Substitutions in a minibinder against a Pectinatus C40 family peptidase

The target is a C40 family peptidase from Pectinatus.

Target sequence: MQYDDLIGIPFKDGGRDKTGLDCWGLAKEIYYRKGIDLPEFNISAMATNRITDALTKNKPLWKKLNKPEEYALVVIKLVCGGWADHVGVCIDNNKFIHAYRRTGVVIDRLPKWQSHIAGFYVPGWLR

Starting minibinder: SKYEEALRRDGEIISQLFKHPEFLHLFLLLAAEDPGTRRRFEKLFRKLSRETLEVFKEIFEEAIRKNPENADVIKVALELVEKVLRER

Nothing here is measured in a laboratory: both the structures and the effects of the substitutions are computed predictions.

Step 1 is F18V+F23Y, and predicted binding is much weaker. In helix 1, the binder's F18 rests against target I43 and I51, whereas valine finds no lasting partner. In helix 2, F23 sits among target W24, L38, W62 and L73; tyrosine keeps only W24 and hydrogen-bonds to its backbone. Both substitutions give up hydrophobic contact, so either could account for the drop.

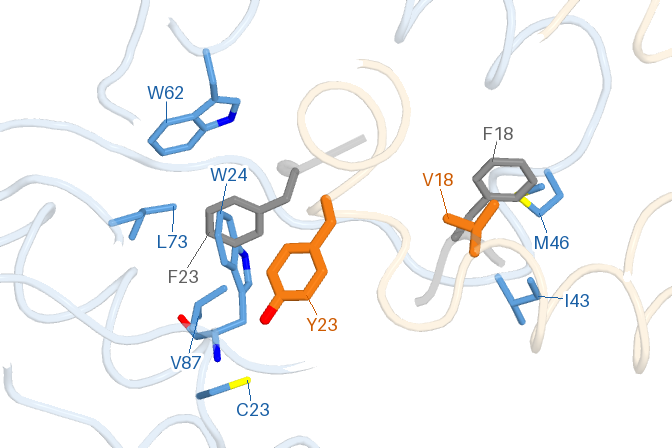
F18V+F23Y, with old side chains in gray, new ones in orange, and target residues including W24, I43 and W62 in blue. In every panel, a dashed line is a polar contact in that particular model; the text counts only contacts that most of the models share.

Step 2, R40G in helix 3, is computed to give far weaker binding. The arginine lies against target W83, and with glycine the binder can no longer be placed reliably on the target. Losing the cover for that indole ring may matter, as may glycine's tendency to loosen a helix.

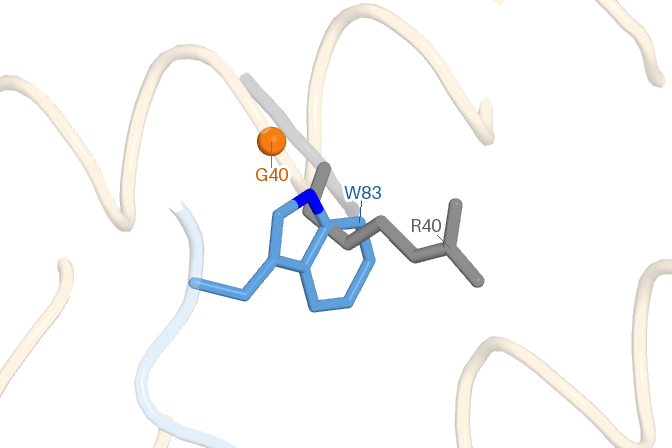
R40G beside target W83.

In step 3, the L26M variant is predicted to be a worse binder than the template, the best design so far. Leucine in helix 2 touches target W62 and Y121, and methionine also reaches W24, L73 and V75. However, binder L7 leaves target T48, and binder E33 loses its hydrogen bond to target Y121. The flexible side chain's wider reach apparently does not make for a better fit.

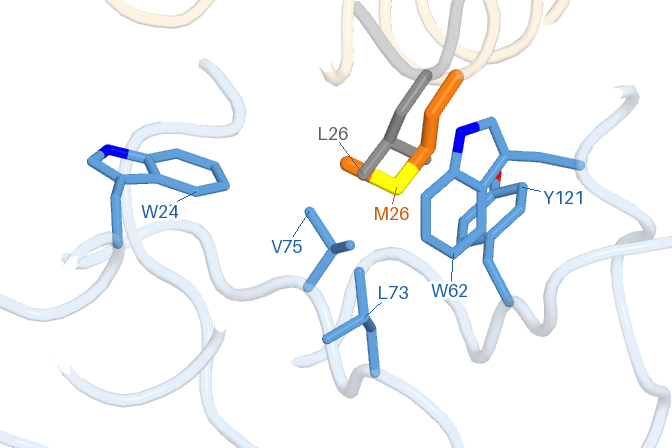
L26M among target W24, W62, L73, V75 and Y121.

After step 4, P21A+L24Y in helix 2, modelled binding deteriorates. Alanine keeps proline's contact with target F41. Tyrosine keeps leucine's contact with target L55, adds F41 and A54, and hydrogen-bonds to the A54 backbone. Meanwhile binder L7 and E22 part from target T48 and L38, respectively. The bulky ring may disturb the fit, or proline's rigidity may be missed.

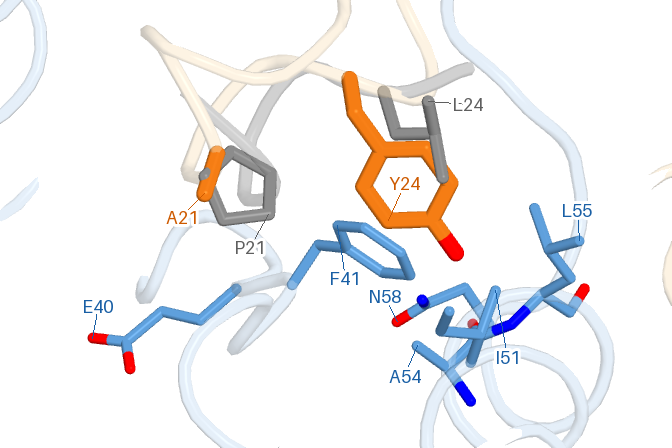
P21A+L24Y near target F41, A54 and L55.

Under step 5, L24V+N67A, interaction with the target is predicted to be favoured. Valine touches target A54 as well as L55. In the loop after helix 4, alanine gives up asparagine's hydrogen bond to the target L55 backbone and meets target T56, which binder K66 leaves. Binder H25 and N70 now bond to the L55 backbone, and binder I14 reaches target A45. The smaller side chains may let their neighbours settle closer. This pair enters the template.

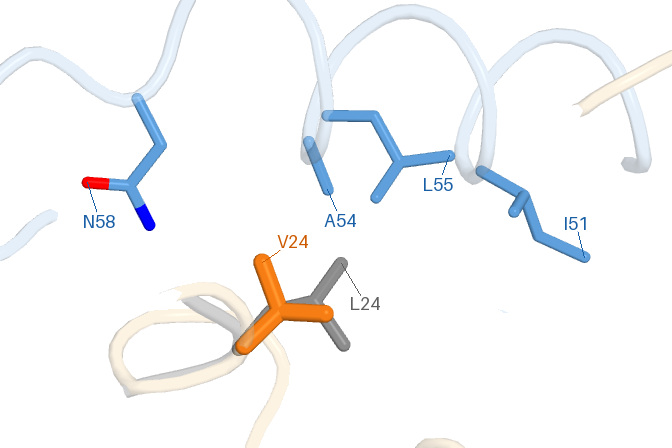
L24V with target I51, A54, L55 and N58.

Predicted binding after step 6, H20M, is about the same. This loop histidine touches and hydrogen-bonds to target W24, while methionine lies along target W24, K28 and L38 without the bond. The binder shifts, moving its F18 from target I43 and I51 to F41. Gains and losses seem to cancel, and the template keeps histidine.

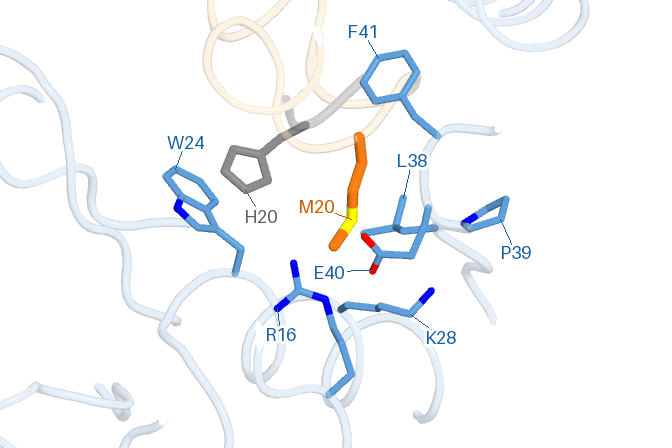
H20M near target W24, K28, L38 and F41.

For step 7, L30V in helix 2, the computation gives tighter binding. Valine retains target V75 and Y121 but drops A84, and binder E33 loses its hydrogen bond to target Y121. These losses do not explain the gain, though a shorter side chain may simply fit more comfortably. V30 is carried forward.

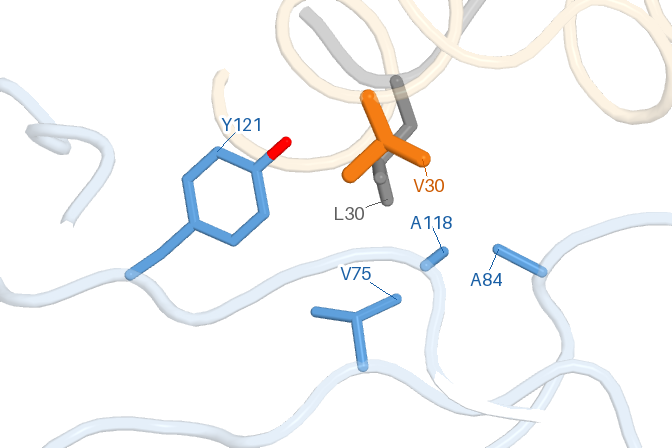
L30V with target V75, A84, A118 and Y121.

The step 8 variant, L7I+P21D+V30L, is predicted to be a far worse binder than the template. Isoleucine in helix 1 only grazes target S44 and T48, where leucine rests on T48. Aspartate keeps target F41 but loses I43, bringing a charge to a nonpolar patch. V30L regains target A84 but reverses the previous step's favourable substitution, so it probably contributes to the decline.

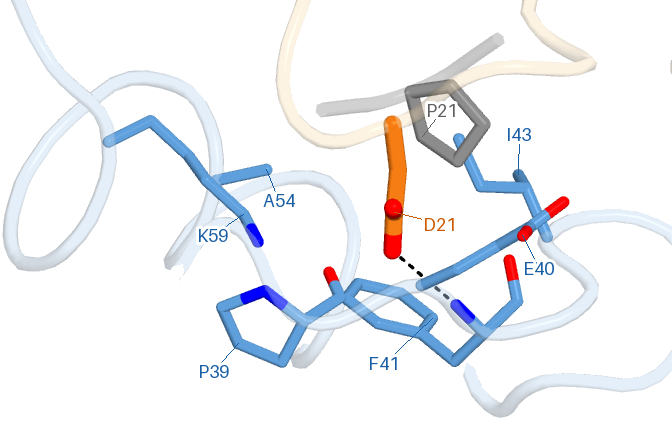
P21D near target E40, F41 and I43.

With step 9, Q16E+E22N, modelled binding deteriorates. Binder position 16, in helix 1, has no stable target contact in either form. In helix 2, E22 makes a salt bridge with target K28 but also lies near the like charge of target E40. Asparagine removes both attraction and repulsion and rests against E40, while binder F23 and V24 lose target K28 and A54, respectively. The cost cannot be assigned to either substitution.

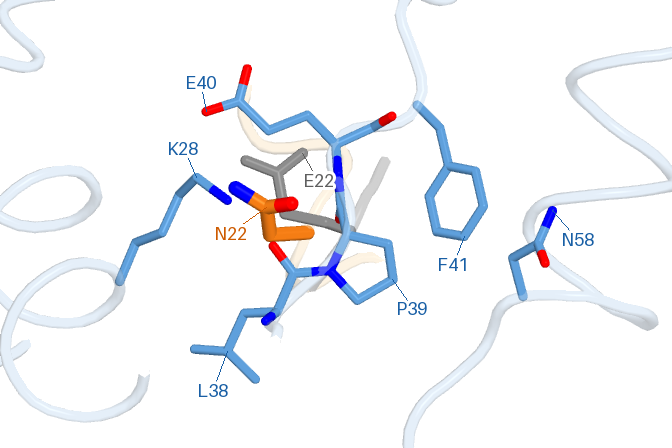
E22N with target K28, P39 and E40.

Under step 10, E22N+R40G, the interaction is expected to be strongly disfavoured. Asparagine trades the salt bridge to target K28 for contact with target W24 and P39, and binder H20 loses its hydrogen bond to W24. Glycine hardly reaches target W83, arginine's partner. R40G is the likelier cause, given its effect alone in step 2.

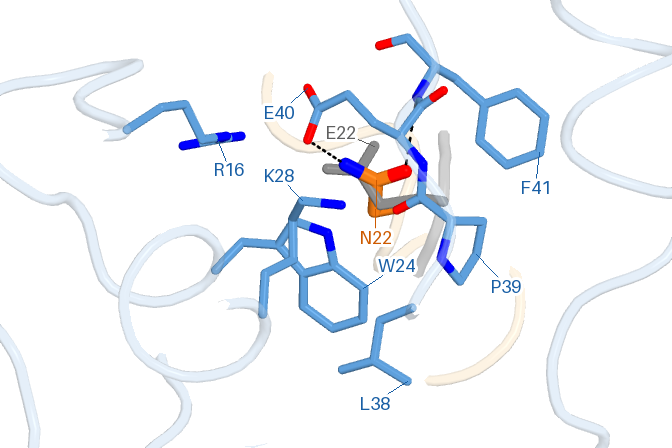
E22N near target W24, K28 and P39.

Predicted binding after step 11, R40A+A67D, is much weaker. Alanine still touches target W83, and aspartate keeps target T56 while adding a salt bridge to target K59. Yet binder F56 loses target I51, and binder N70 and I74 lose their respective hydrogen bond and packing with target L55. The new charge may unsettle this patch, or alanine may be too short to replace arginine.

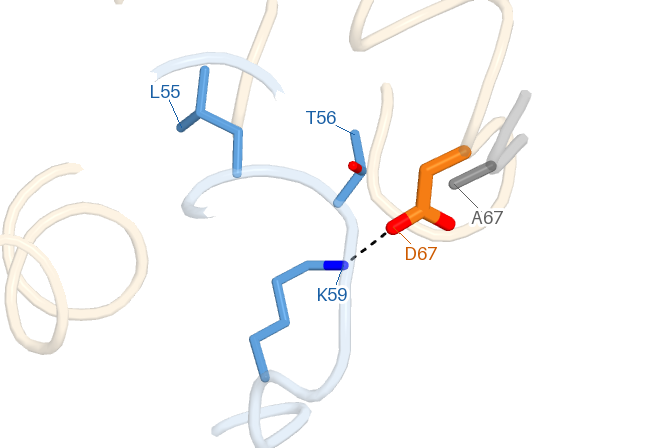
A67D beside target L55, T56 and K59.

Step 12, F18H+F56Y+E69K, is computed to weaken binding. Histidine keeps target I51 but loses I43, and tyrosine in helix 4 moves from target I51 to M46. In helix 5, lysine hydrogen-bonds to target N58, whereas glutamate only brushes target K59. Making both rings more polar plausibly erodes the hydrophobic cluster around target I51 by more than the new bond repays.

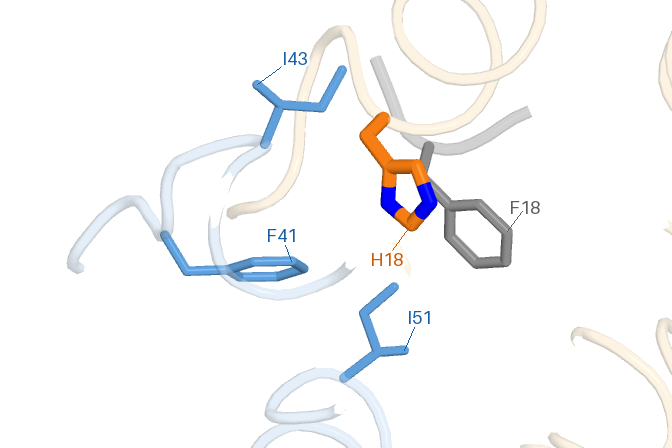
F18H with target F41, I43 and I51.

In step 13, F18I+E22N makes a far worse predicted binder than the template. Isoleucine holds target I43 but exchanges I51 for M46. Asparagine replaces the salt bridge to target K28 with hydrogen bonds to the backbone of target P39, E40 and F41. Alongside steps 1 and 12, this suggests that binder position 18 needs phenylalanine's broad nonpolar ring, although that position is never changed alone.

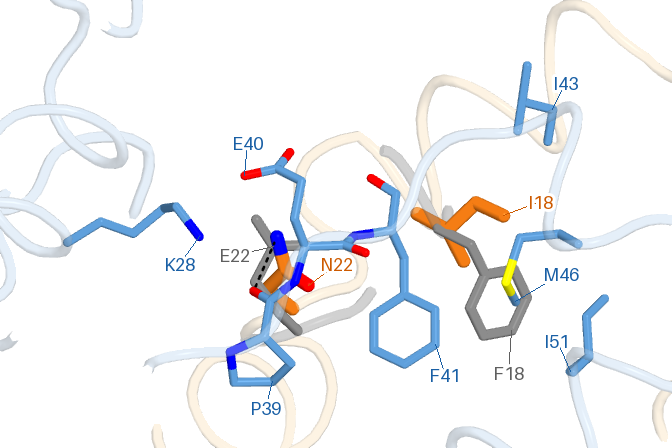
F18I+E22N among target K28, P39, E40, F41, I43, M46 and I51.

After step 14, S15D+E22N+L29P, modelled binding improves. Binder position 15 in helix 1 stays peripheral, skimming target S44 and A45 instead of I43. Asparagine leaves target K28 and E40 for W24, which binder H20 releases. In helix 2, proline meets target L61 in place of leucine's contact with W62. Binder H25 gains a hydrogen bond to target W62, and binder F27 reaches target A84 and D85.

Proline usually strains a helix, but here it may reshape helix 2 usefully. No single substitution can take the credit, and E22N has also appeared in combinations that lose ground. All three join the template.

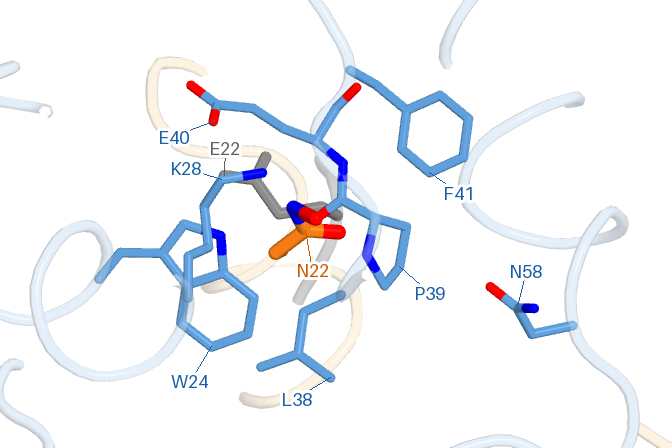
E22N with target W24, K28 and E40.

Under step 15, L26Y+K66Q, the interaction is predicted to be strongly disfavoured. Glutamine in helix 4 keeps lysine's contact with target T56. Tyrosine retains target W62 and V75 but swaps Y121 for W24 and V87, while binder F23 loses target W24 and binder P29 loses target L61. As with methionine in step 3, a longer side chain at position 26 seems to reach toward target W24 at the expense of other contacts.

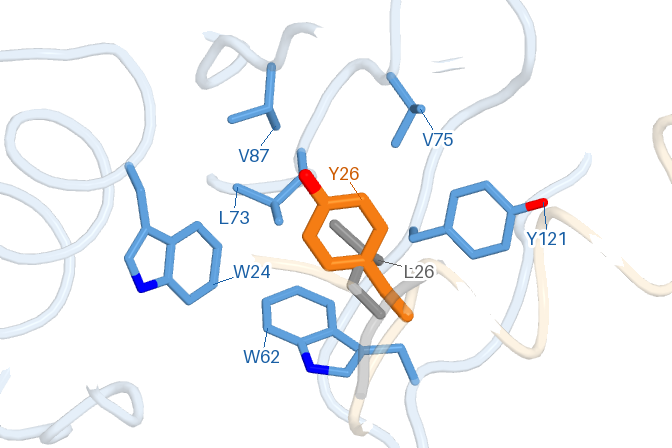
L26Y among target W24, W62, V75, V87 and Y121.

Predicted binding after step 16, L7F+A63L, is much weaker. Binder L7 only skims target A45 and T48, but phenylalanine presses onto target I43 and I51. In helix 4, leucine meets target T56 instead of alanine's partner, L55. The binder shifts, and its I14 and F18 lose target A45 and I51, respectively. The new ring may compete with F18, and leucine may be too large for position 63.

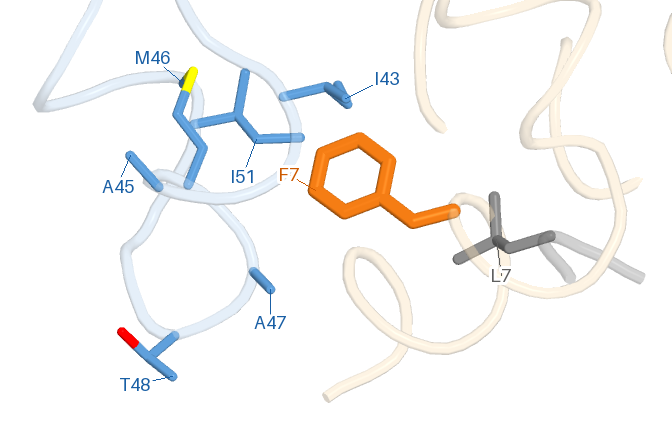
L7F near target I43, A45, T48 and I51.

For step 17, F56V in helix 4, the computation gives weaker binding. Phenylalanine lies against target I51, whereas valine makes no persistent contact, and binder I74 also loses target L55. Since this substitution comes alone, it suggests that reach matters here as well as hydrophobicity.

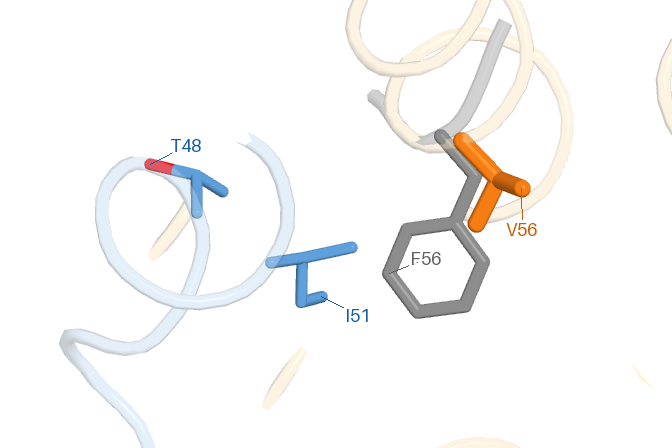
F56V with target T48 and I51.

The step 18 variant, H25T+D34K, is predicted to be a far worse binder than the template. Binder H25 touches and hydrogen-bonds to target W62, and D34, in the loop after helix 2, forms a salt bridge with target K77. The variant yields no dependable bound structure, so its contacts are unknown. Threonine may be too short, and lysine would put a positive charge near target K77.

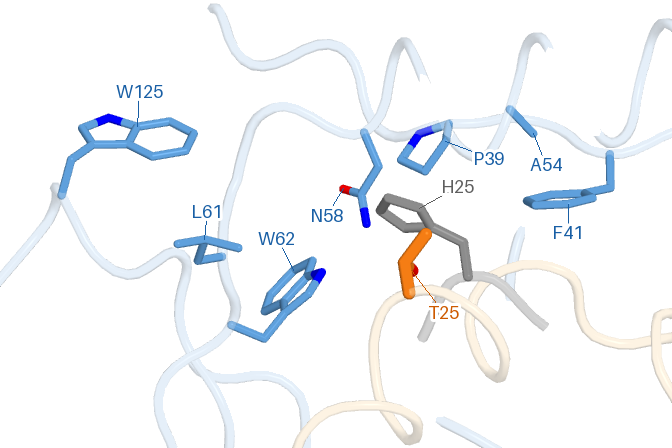
H25T near target N58, L61 and W62.

The best design overall is the template from step 14, carrying S15D+E22N+L24V+L29P+L30V+N67A. Its interface is modelled with confidence, and it is predicted to bind far better than the starting design.

Final sequence: SKYEEALRRDGEIIDQLFKHPNFVHLFLPVAAEDPGTRRRFEKLFRKLSRETLEVFKEIFEEAIRKAPENADVIKVALELVEKVLRER

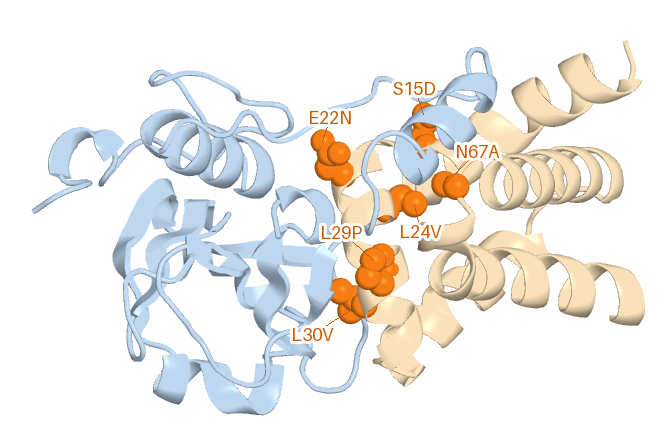
The final complex, with the target in pale blue, the binder in pale orange, and side chains that differ from the start as orange spheres.

The predictions favour a binder that covers the target's hydrophobic patches with closely sized nonpolar side chains. Around target I43 and I51, that means phenylalanine at binder positions 18 and 56, supported by P21 and I59. Target L55 is covered by binder L28, F60, A63 and I74. Against target W62, V75 and Y121, leucine is preferred at binder position 26, with the shorter valine at 30. Small residues at binder positions 24 and 67 are favoured as a pair, and D15, N22 and P29 as a group.

The favoured design also keeps the long arginine at binder position 40 against target W83, binder H25 hydrogen-bonded to target W62, the acidic binder D34 paired with target K77, and binder N70 bonded to the target backbone at L55, N58 and L61. Of these, only R40 is tested alone.

The predictions argue against shortening binder R40 or F56 and against lengthening L26. Less directly, through combined substitutions, they discourage replacing F18, adding bulk at binder positions 7 and 63, and placing aspartate at 21 or 67. An added hydrogen bond or salt bridge is a poor guide by itself, since several variants gain one while losing hydrophobic packing and are predicted to bind more weakly.